Client: My target is a phage gp6-like head-tail connector protein from Alphaproteobacteria: MALARIPAAATDPFTLDALKQHARVDFEDDDASLTIMGRAAAAEIEAHAEVALLRQQILWTIEAAGTSVVLPIAPLAPGAVVTVNGETVEPEAVTPGKHPVLRLPDGLTGQVTIIYEAGFGDEPEDVPGDLQLAIADQAGRLYDLRGSQDGKQGLSVAAARIAARYRRVAA

The starting minibinder is: SRPFLAKVDALIARGRRGELSLDELQKTHHAVWRESAEKAKTPELKKAFTKASDALVILIAEKREQQ

Structure prediction before any mutation:
Amino acid sequence: MALARIPAAATDPFTLDALKQHARVDFEDDDASLTIMGRAAAAEIEAHAEVALLRQQILWTIEAAGTSVVLPIAPLAPGAVVTVNGETVEPEAVTPGKHPVLRLPDGLTGQVTIIYEAGFGDEPEDVPGDLQLAIADQAGRLYDLRGSQDGKQGLSVAAARIAARYRRVAA
Amino acid sequence: SRPFLAKVDALIARGRRGELSLDELQKTHHAVWRESAEKAKTPELKKAFTKASDALVILIAEKREQQ
């Protein structure tokens, strides 16, 4: 199985001002570094929460098995289009939610290519407020640890707790 | 939208021949997404934009694997 995220635009899922307010930074000297840290924070949260923060296409290749699959990255974007081997599925084939389910067309064999749109929207304001806080908190942690090789790896405690709300519990 | 999609189809054909860089594919994909969001008002246009976008997604993923 292979999974790729293809962002539609270069828009960040945060504003620099929000990062600076959270970290209590009121000067401009570190703006470029803080932006890079925000991007790193967002990417880590997307991975841990198994979400797309802003609209992106997900390319997912599986072997045909069963009658339905749980889509690996949520949520479905507003107005999302889903294709299976290049054919658009009917809207009723997709059950939205935190763990969207796709009903596969009959008769699939071999490798199946699924492409769909995931994300909360197109602007930072569309990201749920708790995930916005997770991004800012994680970026602030990275900022506080800048230049240190001894810092802990991974998400801050707050960001990890928020990301866990979105992640599917192992079934 | 027909002239835009014709240009994209030509770029996709070049991409399939390996003639476009990852940067060029990504820029084309971003342009398709932006144009689709603004202009794809009919089911026919939505289907055409989806087809173009899917082709670019596949090409981008393939190009990233070559690197």
């Amino acid at each position: 199985m292979a999974l790729a995220r293809i962002p539609a635009a270069a828009t960040d899922p945060f504003t620099l001002d929000a990062l600076k307010q959270h970290a209590r930074v009121d000067f401009e000297d570190d703006d470029a570094s803080l932006t890079i840290m925000g991007r790193a924070a967002a990417a880590e949260i997307e991975a841990h929460a198994e979400v797309a923060l802003l609209r992106q296409q997900i390319l997912w290749t599986i072997e045909a098995a069963g009658t339905s699959v749980v889509l690996p990255i949520a949520p479905l974007a507003p107005g999302a289009v889903v294709t299976v081997n290049g054919e658009t599925v009917e809207p009723e084939a997709v059950t939205p939610g935190k763990h969207p389910v796709l009903r596969l067309p009959d008769g699939l064999t071999g490798q199946v290519t699924i492409i769909y749109e995931a994300g909360f929207g197109d602007e930072p304001e569309d990201v749920p407020g708790d995930l916005q806080l997770a991004i800012a908190d994680q970026a602030g942690r990275l900022y506080d640890l800048r230049g240190s090789q001894d810092g802990k790896q991974g998400l801050s405690v707050a960001a990890a707790r928020i990301a866990a709300r979105y992640r599917r519990v192992a079934a | 939208s027909r002239p835009f999609l014709a240009k994209v189809d030509a770029l996709i054909a070049r991409g399939r021949r390996g003639e476009l860089s990852l940067d060029e594919l990504q820029k084309t994909h971003h342009a398709v997404w932006r144009e689709s969001a603004e202009k794809a008002k009919t089911p026919e246009l939505k289907k055409a934009f989806t087809k173009a976008s899917d082709a670019l997604v596949i090409l981008i993923a393939e190009k990233r694997e070559q690197q």

Where do they meet?

Consultant: Binder helices 2 and 3 lie against target strands and neighbouring loops. On helix 2, His29 and Trp33 hydrogen-bond to the target's Gln57. On helix 3, Val57 nestles among the target's Ile6, Gln57, Leu59 and Ile115. Every structure and binding effect here is computed, and none is measured.

Client: What's T50M likely to do to binding?

Consultant: Likely diminish it greatly. The binder's Thr50 only grazes the target's Val81 and Thr83. Methionine rests against both, so the contacts don't explain the loss.

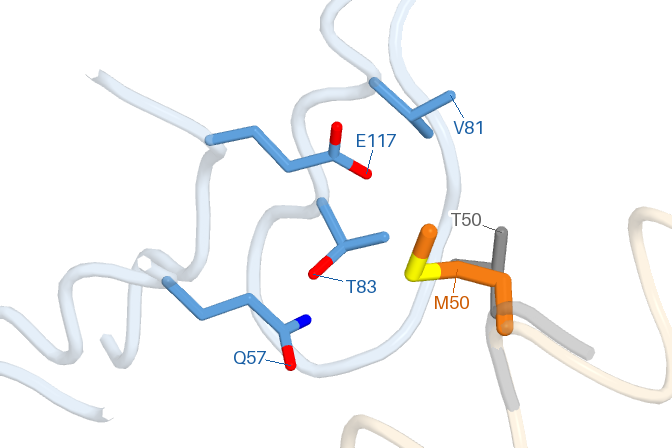
T50M near target Val81 and Thr83, with the old side chain gray, the new one orange and target residues blue. Each close-up shows one of several predicted models, with close polar atoms joined by dashes; the text goes by what most predictions agree on, which may be fewer bonds.

Client: Evaluate the effect of I60L on affinity.

Consultant: Predicted affinity decreases. Both side chains touch the target's Ile6 from helix 3, so isoleucine's branching may simply fit better.

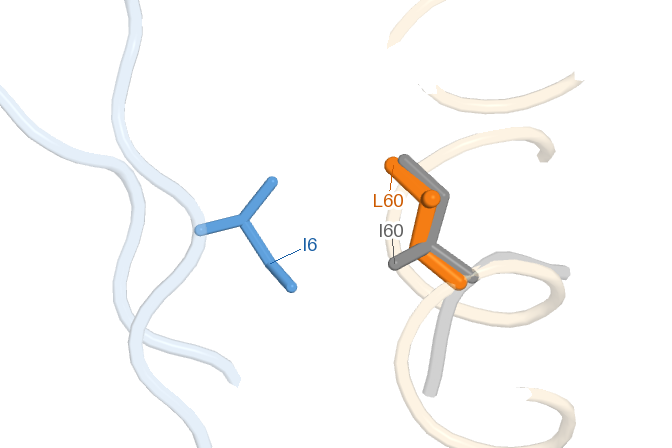
I60L beside target Ile6.

Client: How does T50Y compare with the parent sequence?

Consultant: It falls short in predicted affinity. Tyrosine leans on the target's Val81 and hydrogen-bonds to Glu117. As with methionine, added contact doesn't help, suggesting this spot suits a small residue.

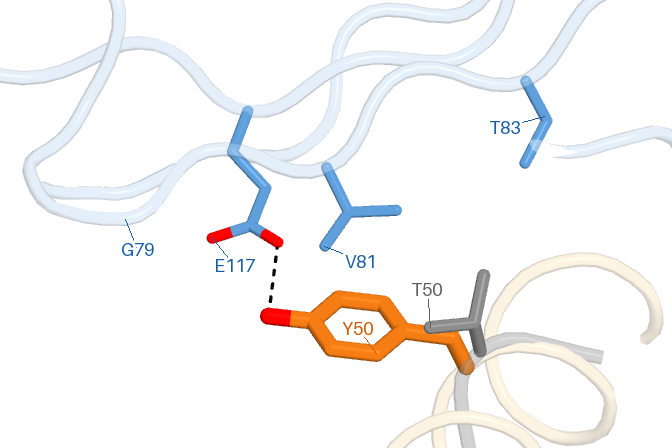
T50Y with target Val81, Thr83 and Glu117.

Client: What's V57I likely to do?

Consultant: Likely weaken binding sharply. Isoleucine keeps valine's partners, but the binder's neighbouring Ile58 loses the target's Ile115. Even one extra carbon may crowd this hollow.

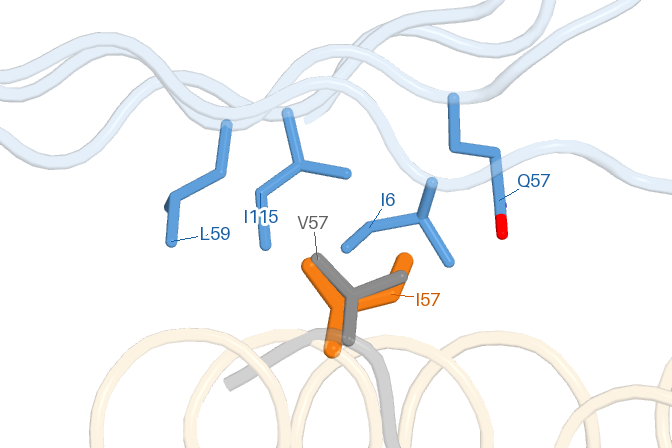
V57I among target Ile6, Gln57, Leu59 and Ile115.

Client: Evaluate V57H.

Consultant: Predicted affinity drops steeply, and the mutant has no reliable placement. A larger, polar ring probably suits valine's snug, mostly hydrophobic site poorly.

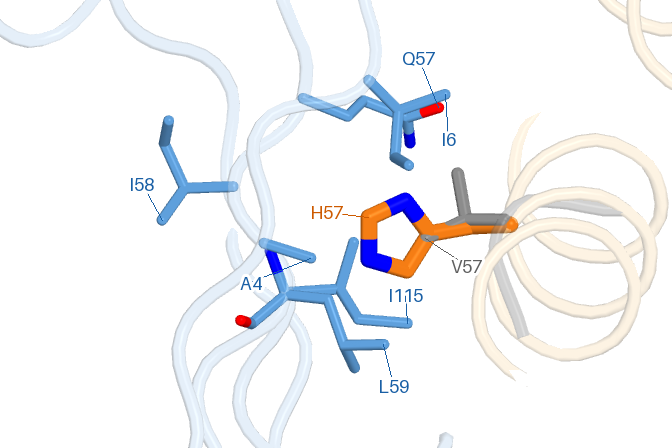
V57H laid onto the parent's pose, near target Ile6, Gln57, Leu59 and Ile115.

Client: How does D54M+R64M compare with the parent?

Consultant: It falls far short in the prediction, with an uncertain pose. In the parent's helix 3, Asp54 hydrogen-bonds to the target's Thr83 and touches Ile115, while Arg64 bonds to the backbone of Arg5. Methionine can't replace those bonds, though either mutation could be responsible.

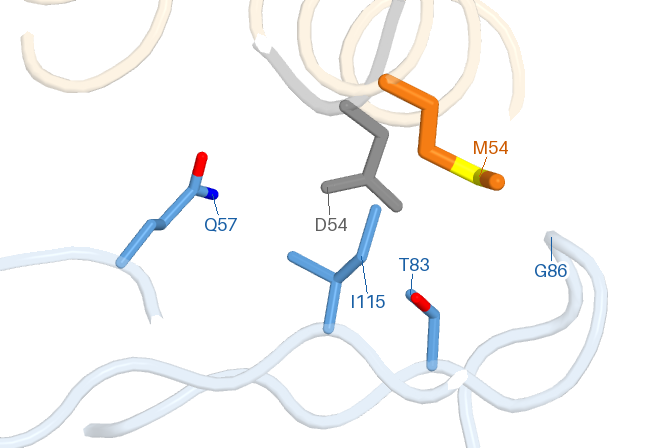
D54M near target Gln57, Thr83 and Ile115.

Client: What should V57E+I58L do to binding?

Consultant: Likely diminish it severely, leaving no dependable pose. Burying a charge in Val57's hollow is a plausible cause, but leucine also reshapes the side chain facing the target's Ile115, and the effects can't be separated.

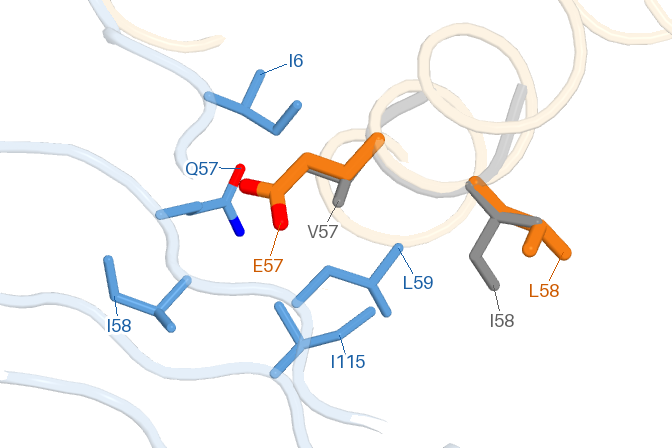
V57E+I58L laid onto the parent's pose, near target Ile6, Leu59 and Ile115.

Client: Evaluate H29Y+W33F.

Consultant: Predicted affinity decreases greatly. Tyr29 touches the target's Ile6, Ala8 and Gln57, while Phe33 keeps only Ala8 and Arg55, losing tryptophan's reach to Gln57 and Glu117. Neither hydrogen-bonds to Gln57 as its predecessor does. This mutant alone can't apportion the blame.

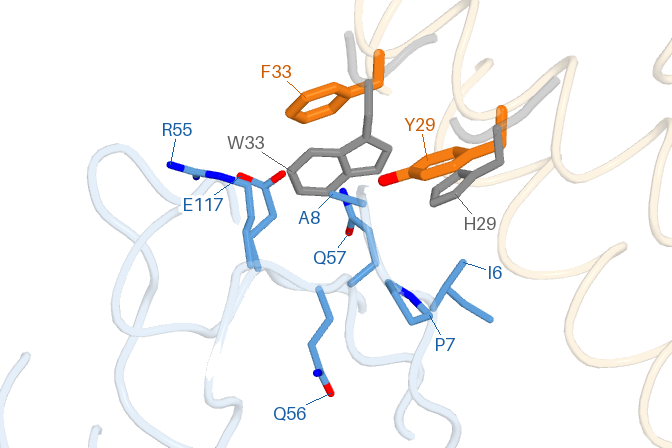
H29Y+W33F with target Ile6, Ala8, Arg55, Gln57 and Glu117.

Client: How does R64W compare?

Consultant: It trails the parent badly in predicted affinity. Tryptophan lies along the target's Ala4, Arg5 and Ile6 but gives up arginine's hydrogen bond to the Arg5 backbone. That polar link seems worth more than the added surface.

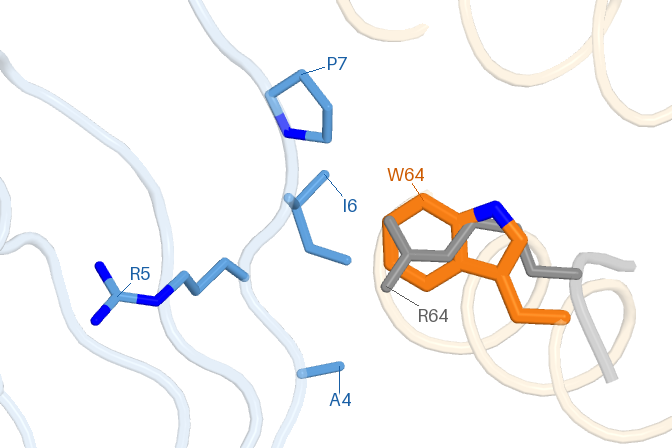
R64W beside target Ala4, Arg5 and Ile6.

Client: What's H30R+I58V likely to do?

Consultant: Likely nothing much, so the parent stays. On helix 2, His30 touches the target's Ala9, whereas arginine finds no lasting partner. Valine just brushes Leu59 and Ile115. Both positions appear to have some latitude.

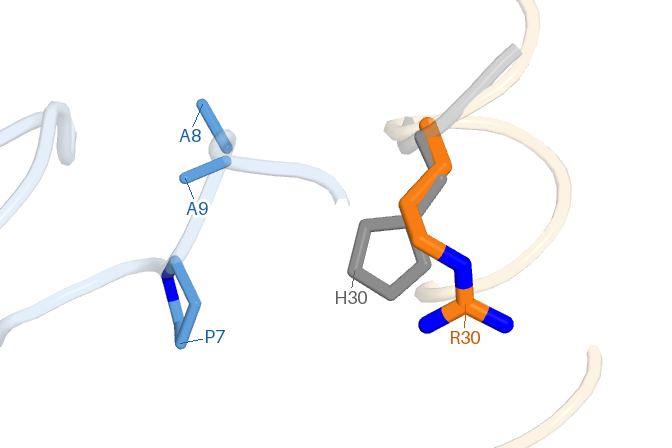
H30R near target Pro7, Ala8 and Ala9.

Client: Evaluate D54A+R64A.

Consultant: Predicted affinity falls heavily, and the placement is again uncertain. Alanine can't make the bonds to the target's Thr83 and Arg5. Since small and long nonpolar pairs both do poorly, lost polar chemistry is a likelier explanation than size.

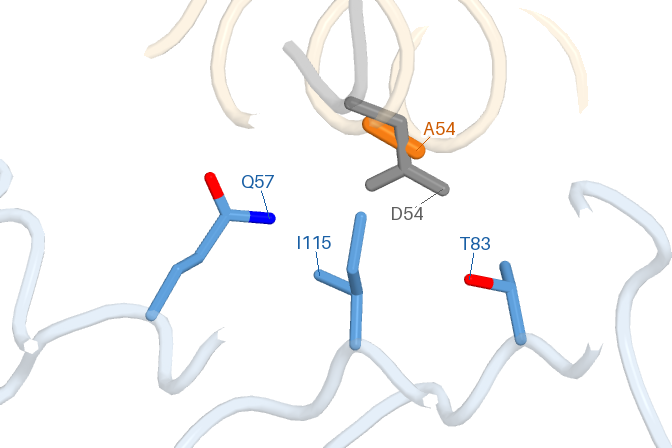
D54A near target Gln57, Thr83 and Ile115.

Client: How does W33F alone compare?

Consultant: It outperforms the parent in the prediction and becomes the new parent sequence. Phenylalanine loses the hydrogen bond to the target's Gln57 but still touches Ala8, Arg55, Gln57 and Glu117. The binder's His29 gains a bond to the Pro7 backbone, and His30 reaches Ala10, so the smaller ring may let helix 2 settle better. This also points to H29Y as the trouble in the earlier pair.

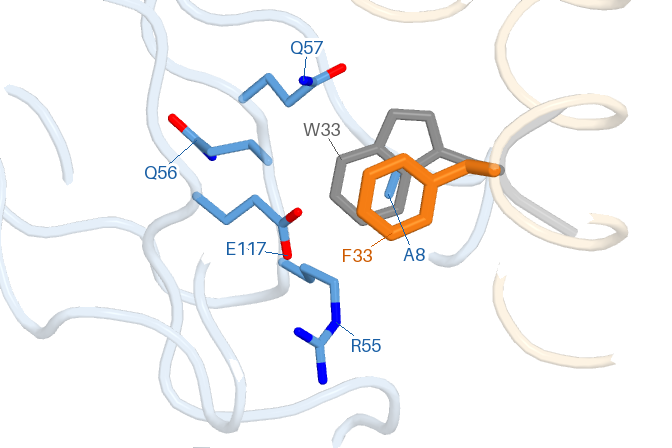
W33F with target Ala8, Arg55, Gln57 and Glu117.

Client: What's I58G likely to do?

Consultant: Likely diminish binding. Glycine loses the target's Ile115, and the pose shifts. The binder's Gln26 meets Ile6, and His30 trades Ala9 and Ala10 for backbone bonds to Ile6 and Pro7, while His29 loses its Pro7 bond. A side chain at 58 probably steadies the pose, and glycine may also loosen the helix.

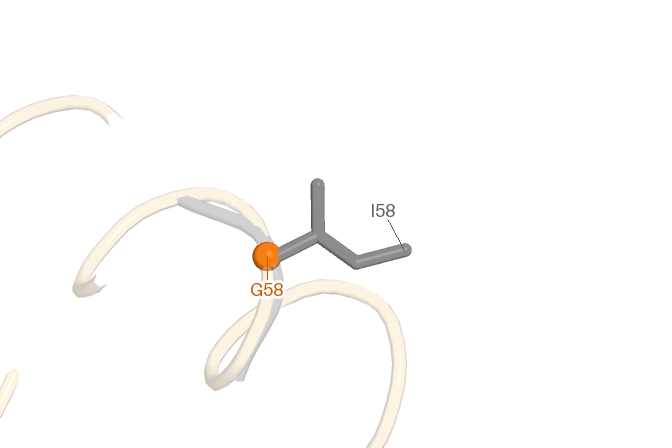
I58G, with the old binder laid onto the new pose and no target residue near enough to draw.

Client: Evaluate A37K+S53A.

Consultant: Predicted affinity increases, and both mutations join the parent sequence. On helix 2, Ala37 has no steady partner, but lysine forms a salt bridge with the target's loop residue Asp122. On helix 3, alanine gives up Ser53's hydrogen bond and only skims Gln57. The binder's Thr50 also settles against Val81. The salt bridge is an appealing explanation, but neither mutation appears alone.

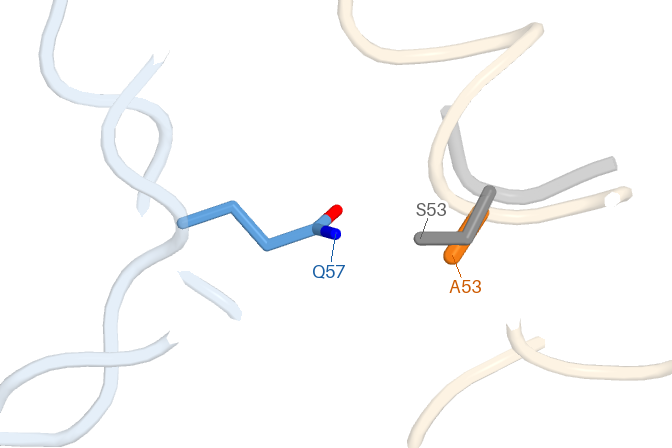
S53A beside target Gln57.

Client: How does D54Y compare with that parent?

Consultant: It falls short in predicted affinity. Asp54 here hydrogen-bonds to the target's Gln57 and Thr83. Tyrosine touches those, along with Ile115 and Glu117, but bonds to the Val81 backbone instead. The compact aspartate's bonds seem to serve better than broader coverage.

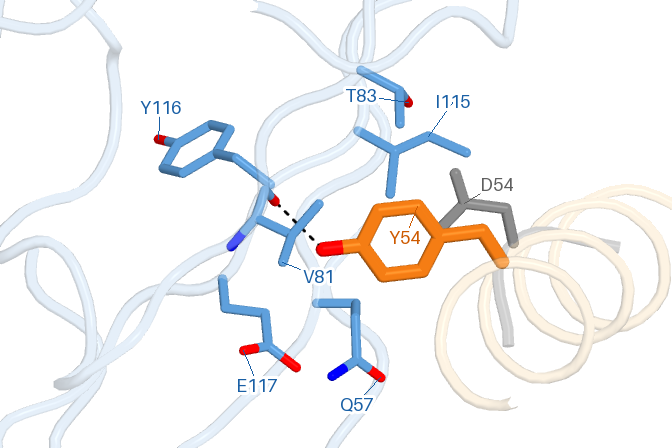
D54Y with target Gln57, Val81, Thr83, Ile115 and Glu117.

Client: What's F33L likely to do?

Consultant: Likely little, and the parent keeps Phe33. Of the ring's partners, leucine retains only the target's Ala8. The Pro7 backbone bond passes from the binder's His29 to His30, and Thr50 loses Val81. The ring's wider contacts therefore look dispensable.

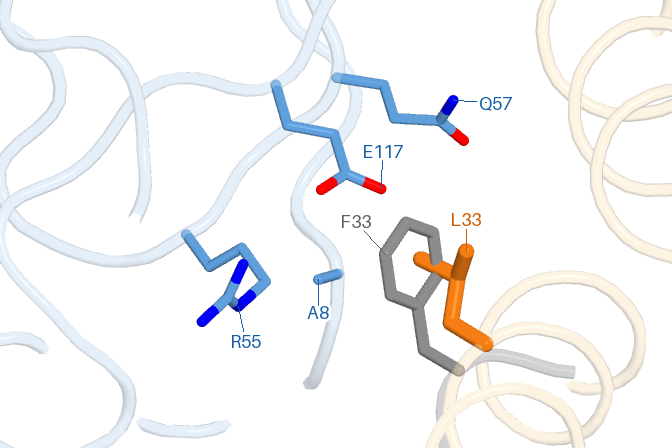
F33L near target Ala8, Arg55, Gln57 and Glu117.

Client: Which design comes out best?

Consultant: The one carrying W33F+A37K+S53A, with a confidently modelled interface and far better predicted binding than the start: SRPFLAKVDALIARGRRGELSLDELQKTHHAVFRESKEKAKTPELKKAFTKAADALVILIAEKREQQ

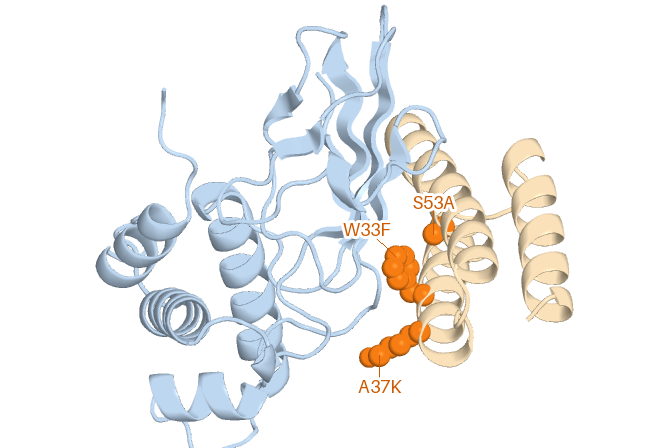
The final complex, with the target pale blue, the binder pale orange and the changed side chains as orange spheres.

Client: What does this target want from a binder?

Consultant: On helix 3, the predictions favor a close hydrophobic fit: valine at 57 against the target's Ile6 and Leu59, isoleucine at 60 against Ile6, and isoleucine or perhaps valine at 58 against Ile115. Around these they favor polar anchors, with Asp54 bonding to the target's Gln57 and Thr83, and Arg64 to the Arg5 backbone.

On helix 2, they favor histidine at 29 for its bonds to the target's Gln57 and Pro7, and phenylalanine or leucine over tryptophan at 33. Lys37, facing the target's Asp122, is favored together with Ala53.

They argue against bulk at binder position 50, larger or polar residues at 57, glycine at 58, and trading the polar anchors for hydrophobic surface. Here, touching more of the target often fails to improve predicted binding.